Q: The target is a DUF1508 domain-containing protein, with this sequence: MSSRKYTIKTWYSYNVFGADEHYCVGLYRDGKHINTWSYSTFLSSSLAHRRAEKRIAALRHTYDATVE

The starting antibody Fv, numbered sequentially along each chain, is: VH: EVKLLESGPGLVQPSQTLSLTCTVSGFSLTSYGVSWVRQPPGKGLEWIAAINSAGIERYNSALKSRLSINRDTSKSQVFLKMNSLQTEDTAIYFCTRGTIDGTLDYWGPGTMVTVSS VL: DIQMTQSPPSLSASLGDKVTITCQASQDIHAELAWYQQKPGKAPRQLIRYASILHLGTPSRFSGSGSGRDFSFSISNVASEDIASYYCLQYYNTFTFGAGTKLEIK

In silico complex, binder last:
Amino acid sequence: MSSRKYTIKTWYSYNVFGADEHYCVGLYRDGKHINTWSYSTFLSSSLAHRRAEKRIAALRHTYDATVE
Amino acid sequence: EVKLLESGPGLVQPSQTLSLTCTVSGFSLTSYGVSWVRQPPGKGLEWIAAINSAGIERYNSALKSRLSINRDTSKSQVFLKMNSLQTEDTAIYFCTRGTIDGTLDYWGPGTMVTVSS
Amino acid sequence: DIQMTQSPPSLSASLGDKVTITCQASQDIHAELAWYQQKPGKAPRQLIRYASILHLGTPSRFSGSGSGRDFSFSISNVASEDIASYYCLQYYNTFTFGAGTKLEIK
């Protein structure tokens, strides 16, 4: 039985449909991508980061994940 | 129900300007962006241009000097113009809806454009 | 501009096989890669977003993995309805499609 390691990565996306950057939170298990959430900074960068921090906190709680 | 439908001239001559219309329903152009993607017969997909929900335009850099994209949100229409057509521009032209994540989730059936003298 | 190198350009499989297609990005695109299926004469259909997340309606025998620059897409238990061309799409910055992979069933 191996211990699973969950990590969290964040990045900015510059996709075609964003009016500005999207702040992204990715969850990885043993280096493999599991899920990504993105938050538009179009209306408010501080709101996007606050929502991302709530997501990060939930992931740290649920998966004992470490932020990279 | 989300739908996109392309309309265009079918046959055009070299050096002319292509004008395509994408008519959408089931969503607002102020909520979702739209992109144009083409496919020459027997070949792969090539992104051309997009206009996002805020009206910001983006273009394939190799084609940018010949392209113009715009929209009329009240008519639910997106327009593509391509100047100086050549035979290599012969392709099926698709319009497709952008998601909040930045992918392309709904596609029209495409319209064939043949550039021939 | 971001280049996408997709391999192989074509492959032939027997029913029930597992097949794998790869895409390599010219730079780090994190997980911002999608996979599309296109059957002859039809518009493309989205199968996967964020490298590994199935689009609604995608059968579970389809899967994707990867991040950074190297990505793979697999079909387990290949069926006759999987005859199609498959394309990766990077959407990290503008759009670049891979050149496509034509899947045939022998």

A: All structures and binding outcomes discussed here are computed predictions, and none has been measured.

Q: What does VH Gly102→Asn do?

A: Predicted binding is essentially unchanged. The glycine, in CDR-H3, only grazes target Asn15 and Phe17. Asparagine rests against target Asn15 and hydrogen-bonds to its backbone, but a new polar contact may do little more than repay the cost of shedding water. The starting design remains the reference, the best design so far, on which the next variant is built.

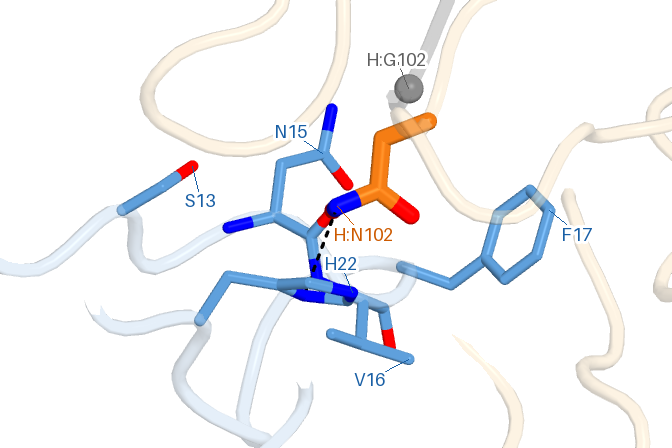
VH Gly102→Asn is shown with the old residue in gray, the new one in orange, and target Ser13, Asn15, Val16, Phe17 and His22 in blue. Here and below, any dashes link polar atoms that lie close in one sampled model; the discussion ignores those that don't recur across predictions.

Q: How about VH Ser53→Arg + VH Gly102→Arg?

A: The pair improves predicted binding and becomes the reference. Position 53, in CDR-H2, has no consistent target contact as either serine or arginine. VH Arg102 has none either, giving up the glycine's faint contact with target Asn15 and Phe17. The contacts do not explain the gain, and neither mutation can be credited alone.

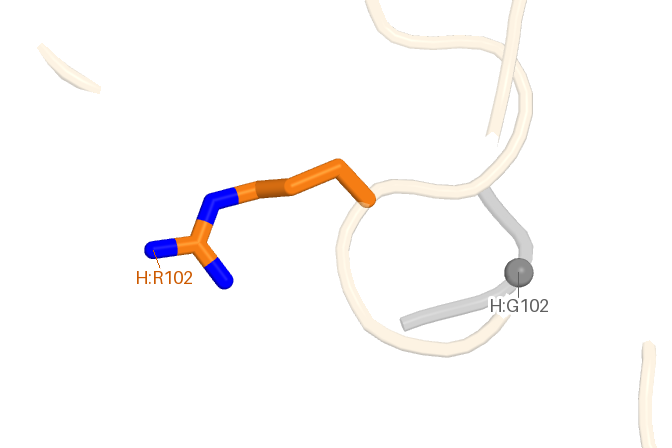
VH Gly102→Arg is shown with the old binder laid onto the new pose and no target residue near enough to draw.

Q: What happens with VL Phe95→Leu?

A: Predicted binding is improved, so the leucine is carried forward. Phenylalanine at this CDR-L3 position lies against target Val16 and Phe17. Leucine keeps only the Val16 contact, while VH Ala50 also comes to touch that valine. A smaller, still hydrophobic side chain may let the target loop settle better between the two chains.

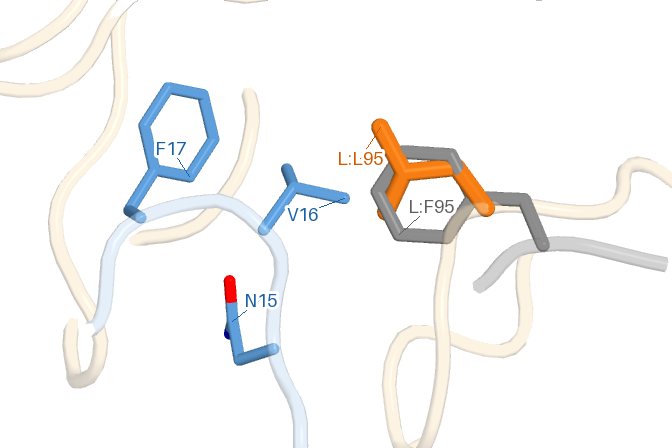
VL Phe95→Leu appears beside target Asn15, Val16 and Phe17.

Q: And VL Tyr91→Phe, in the same loop?

A: This variant has improved predicted binding and takes over as the reference. Both rings only brush target Ser13 and Asn15, and a hydrogen bond from the VH Ile100 backbone to target Asn15 is lost. The mutation removes just a hydroxyl, and the contacts leave it unclear why that helps.

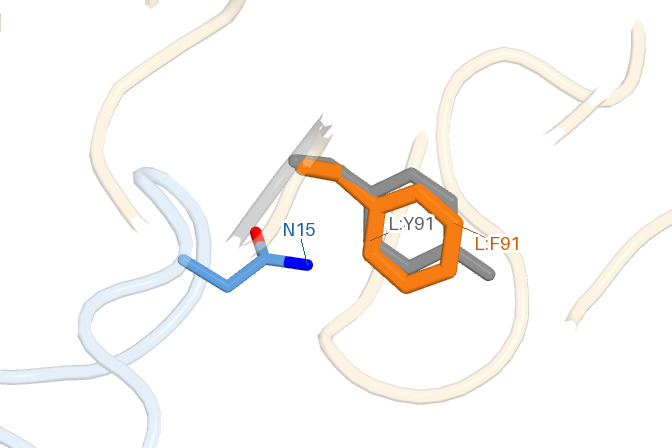
VL Tyr91→Phe is drawn with target Asn15.

Q: What is the effect of VH Gly98→Leu?

A: Predicted binding is greatly reduced, and the reference stands. This CDR-H3 glycine is at the edge of contact with target Phe17, whereas leucine presses against the ring, and the pose shifts. VH Trp47 and Ala50 lose target Val16, and VH Asn52 loses its hydrogen bond to the target Gly18 backbone. VH Arg53 gains a salt bridge to target Asp20 and contacts with target Ser40 and Phe42, but these do not compensate. The added bulk probably takes up room the target loop needs.

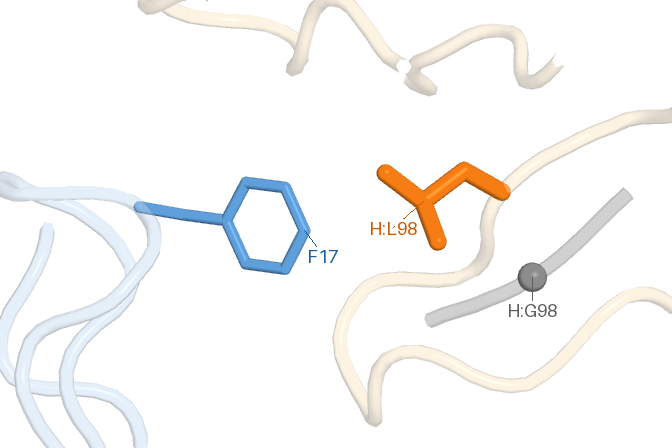
VH Gly98→Leu is shown next to target Phe17.

Q: How does VL Tyr92→Phe fare?

A: It leaves predicted binding about the same, so the tyrosine stays. Either ring at this CDR-L3 position lies along target Trp11, Ser13 and Tyr14, while the residue's backbone hydrogen-bonds to target Ser13 and to the main chain of target Tyr14 and Asn15. The VH Ile100 backbone bond to target Asn15 returns without evident benefit. The tyrosine's hydroxyl appears dispensable.

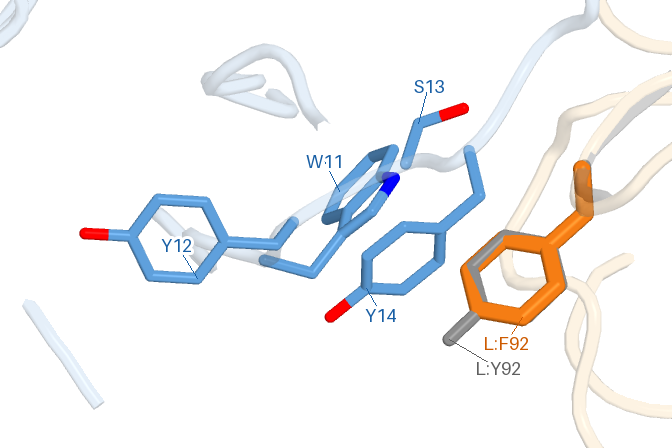
VL Tyr92→Phe appears with target Trp11, Tyr12, Ser13 and Tyr14.

Q: What comes of VH Thr103→Pro + VL Thr94→Asn?

A: Together they reduce predicted binding, and neither is kept. VH Thr103, in CDR-H3, hydrogen-bonds to target Asn15 and touches target Phe17. Proline, which has no hydrogen-bond donor, retains only the Phe17 contact. VL position 94, in CDR-L3, skims target Tyr14 and Val16 before and after. Hydrogen bonds form elsewhere to target Asn15, His33 and Ser38, but VH Ala50 loses target Phe17. Losing the threonine's bond or stiffening its loop could be responsible, though the two mutations cannot be separated.

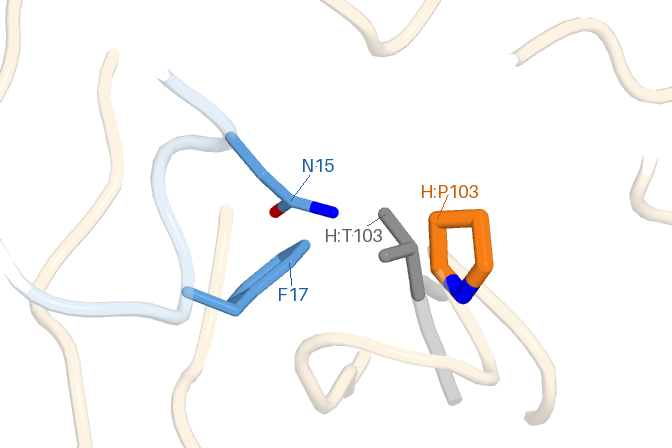
VH Thr103→Pro is drawn beside target Asn15 and Phe17.

Q: What about VL Tyr92→Arg?

A: Predicted binding is sharply reduced, and the reference is retained. The tyrosine's contacts along target Trp11, Ser13, Tyr14 and Asn15 give way to a hydrogen bond to the target Tyr12 backbone. VH Ala50 also loses target Val16, and VH Ile100 loses target His22 and Ser38, although VH Arg53 and Arg102 find new partners. A flexible, charged side chain seems a poor substitute for a flat ring on this aromatic stretch.

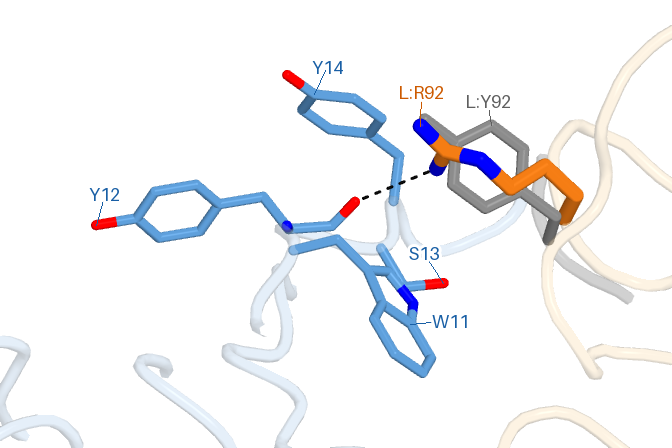
VL Tyr92→Arg is shown with target Trp11, Tyr12, Ser13 and Tyr14.

Q: And VL Tyr92→Gly?

A: This also greatly reduces predicted binding and is set aside. Glycine makes a main-chain hydrogen bond with target Val16, but the ring contacts and the original backbone bonds are gone. VH Ile100 trades target Ser38 and Ser40 for Asn15 and Gly18, and VH Ala50 loses target Val16. With phenylalanine tolerated and both arginine and glycine costly, the likely requirement is an aromatic ring, which covers the target surface and may hold the backbone in place for hydrogen bonding.

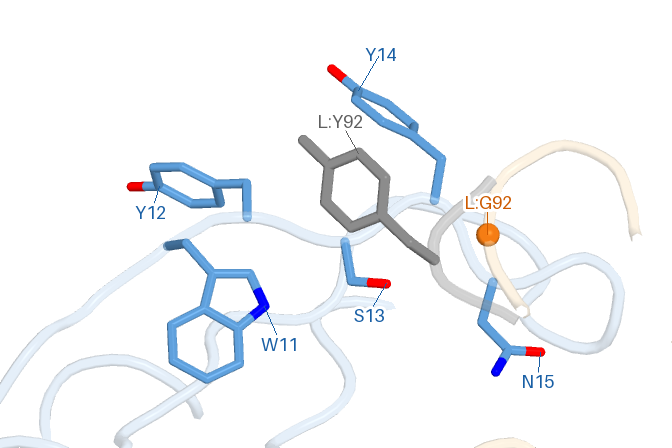
VL Tyr92→Gly appears alongside target Trp11 through Asn15.

Q: What does VH Arg97→Tyr do?

A: Predicted binding is reduced, so the arginine remains. Sitting at the base of CDR-H3, it has only a glancing contact with target Phe17, and tyrosine makes no lasting contact. VH Ile100 comes away from target His22, Ser38 and Ser40, while VH Arg53 reaches target Ser40 and Phe42 and VH Arg102 bonds to target Ser13. The effect looks indirect: VH Arg97 may support the loop shape that presents Ile100.

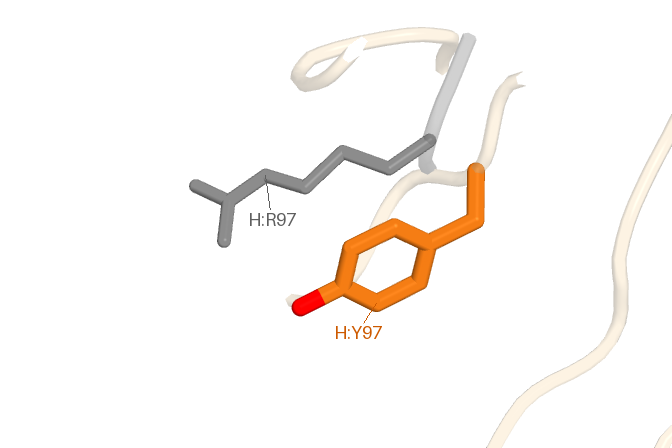
VH Arg97→Tyr is shown with no target residue close enough to be drawn.

Q: How does VH Asp101→Asn compare?

A: There is no appreciable change in predicted binding, and the reference keeps its aspartate. That CDR-H3 residue hardly reaches target Ser38, while the neutral asparagine sits against it and hydrogen-bonds to its backbone. The negative charge seems unnecessary, and the added bond brings no clear advantage.

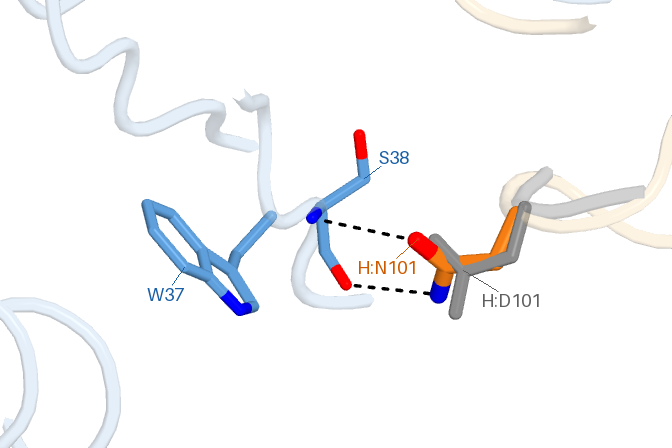
VH Asp101→Asn is drawn with target Trp37 and Ser38.

Q: What happens with VH Gly33→Phe?

A: The mutation reduces predicted binding and is dropped. The CDR-H1 glycine lightly touches target Phe17, and phenylalanine makes fuller contact. However, VH Trp47 and Ala50 lose target Val16, and the VH Asn52 bond to the target Gly18 backbone breaks, while VH Arg53 picks up target Asp20, Ser40 and Phe42. The pattern resembles VH Gly98→Leu, again suggesting that bulk beside target Phe17 unseats the loop.

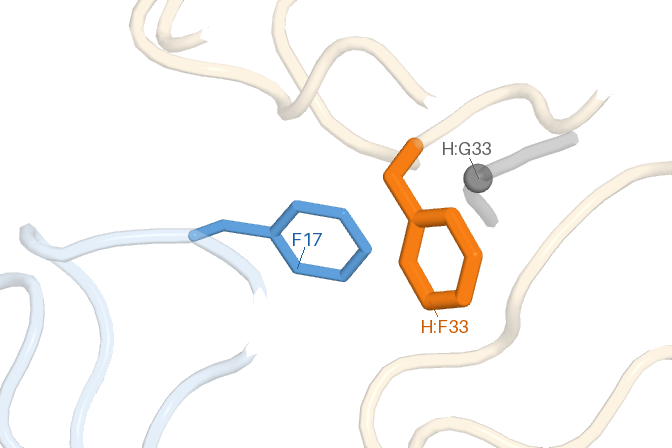
VH Gly33→Phe appears next to target Phe17.

Q: What about VH Ser35→Lys + VH Arg58→His?

A: Predicted binding is reduced, leaving the reference as it is. VH Ser35, in CDR-H1, grazes target Phe17, whereas lysine has no stable contact. VH Arg58, in CDR-H2, lies against target Val16 and hydrogen-bonds to the target Ala19 backbone; the shorter histidine touches target Phe17 instead. VH Trp47 loses target Val16, and VH Ala50 loses both that valine and Phe17, despite new polar contacts from VH Arg53 and Arg102. Either a charge near this hydrophobic loop or the loss of the arginine's reach could be the cause.

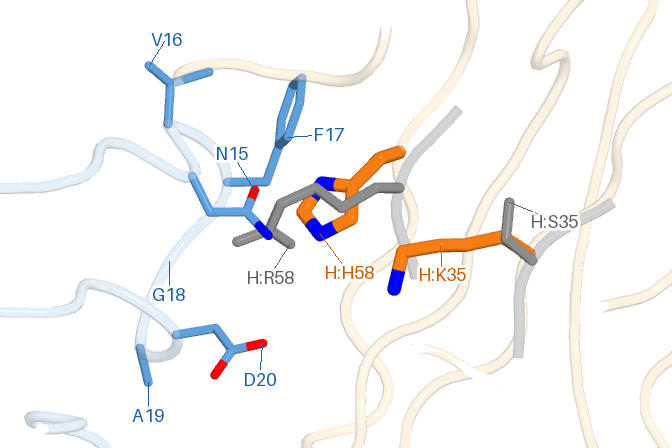
VH Ser35→Lys + VH Arg58→His is shown with target Asn15 through Asp20.

Q: How does VL Ala31→Ile + VL Phe91→Trp turn out?

A: This variant shows reduced predicted binding and is not adopted. In CDR-L1, isoleucine keeps the alanine's contact with target His33 and adds target Trp11 and Thr36. At VL position 91, light contact with target Ser13 and Asn15 is replaced by a bond from the tryptophan's backbone to that asparagine. VH Asn52 and Ile100 also gain contacts with target Phe17. These gains do not explain the decline; crowding is possible, but cannot be assigned to either mutation.

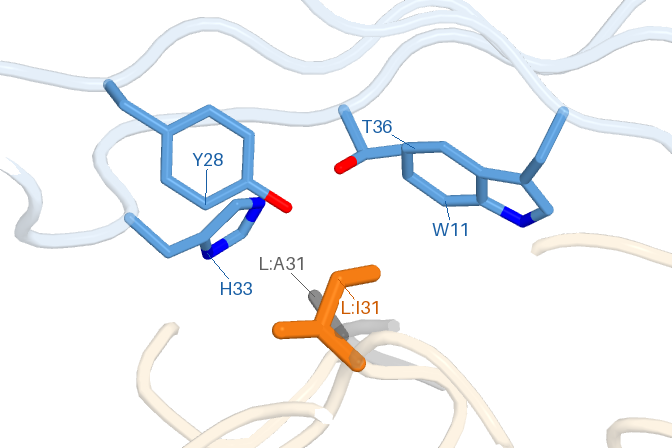
VL Ala31→Ile is drawn with target Trp11, Tyr28, His33 and Thr36.

Q: And VL Leu95→Phe?

A: Predicted binding is greatly reduced, so the leucine stays. The restored phenylalanine meets target Asn15 and Phe17 instead of Val16. VH Ala50 loses target Val16, VH Asn52 loses its bond to the target Gly18 backbone, and VH Ile100 loses target His22. This reversal, now with VL Phe91 present, supports the idea that leucine fits the target loop better.

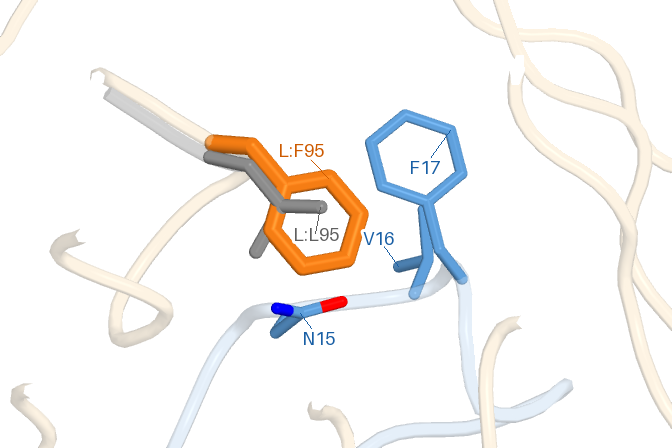
VL Leu95→Phe appears beside target Asn15, Val16 and Phe17.

Q: Which design is best overall?

A: It is the one carrying VH Ser53→Arg + VH Gly102→Arg + VL Tyr91→Phe + VL Phe95→Leu. Its predicted binding is greatly improved over the start, and its interface is modelled with moderate confidence.

Its sequence is: VH: EVKLLESGPGLVQPSQTLSLTCTVSGFSLTSYGVSWVRQPPGKGLEWIAAINRAGIERYNSALKSRLSINRDTSKSQVFLKMNSLQTEDTAIYFCTRGTIDRTLDYWGPGTMVTVSS VL: DIQMTQSPPSLSASLGDKVTITCQASQDIHAELAWYQQKPGKAPRQLIRYASILHLGTPSRFSGSGSGRDFSFSISNVASEDIASYYCLQFYNTLTFGAGTKLEIK

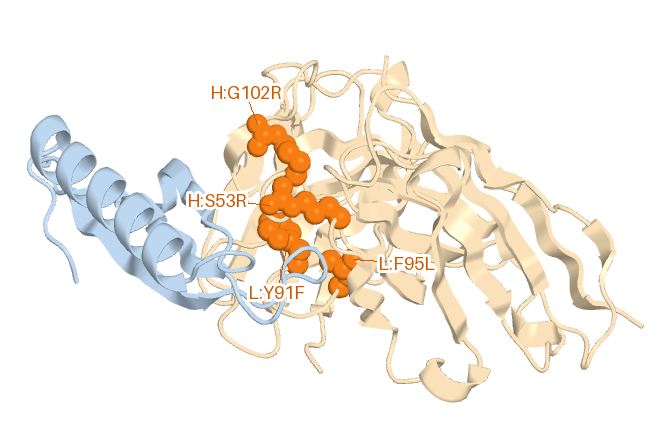
The whole final complex is shown with the target in pale blue, the binder in pale orange and the side chains that differ from the start as orange spheres.

Q: What does this target want from a binder?

A: The predictions favor a roomy hydrophobic cradle for target Val16 and Phe17, formed by VH Trp47, Ala50 and Leu104 with VL Leu95. Around it, VH Asn52, Arg58 and Thr103 supply hydrogen bonds to the same target loop. They also favor an aromatic ring at VL position 92, either tyrosine or phenylalanine, against target Trp11, Ser13 and Tyr14. VL Glu32 and Tyr50 add hydrogen bonds to the target's strands, and VH Ile100 covers target His22, Ser38 and Ser40, though no variant tests those three binder positions directly. Phenylalanine at VL position 91 and the arginine pair at VH positions 53 and 102 are preferred for reasons the contacts do not reveal.

The predictions argue against bulky replacements for VH Gly33 and Gly98, phenylalanine at VL position 95, removing the ring at VL position 92, and tyrosine in place of VH Arg97. Extra contacts alone are a poor guide, especially when they come at the expense of the fit around target Val16.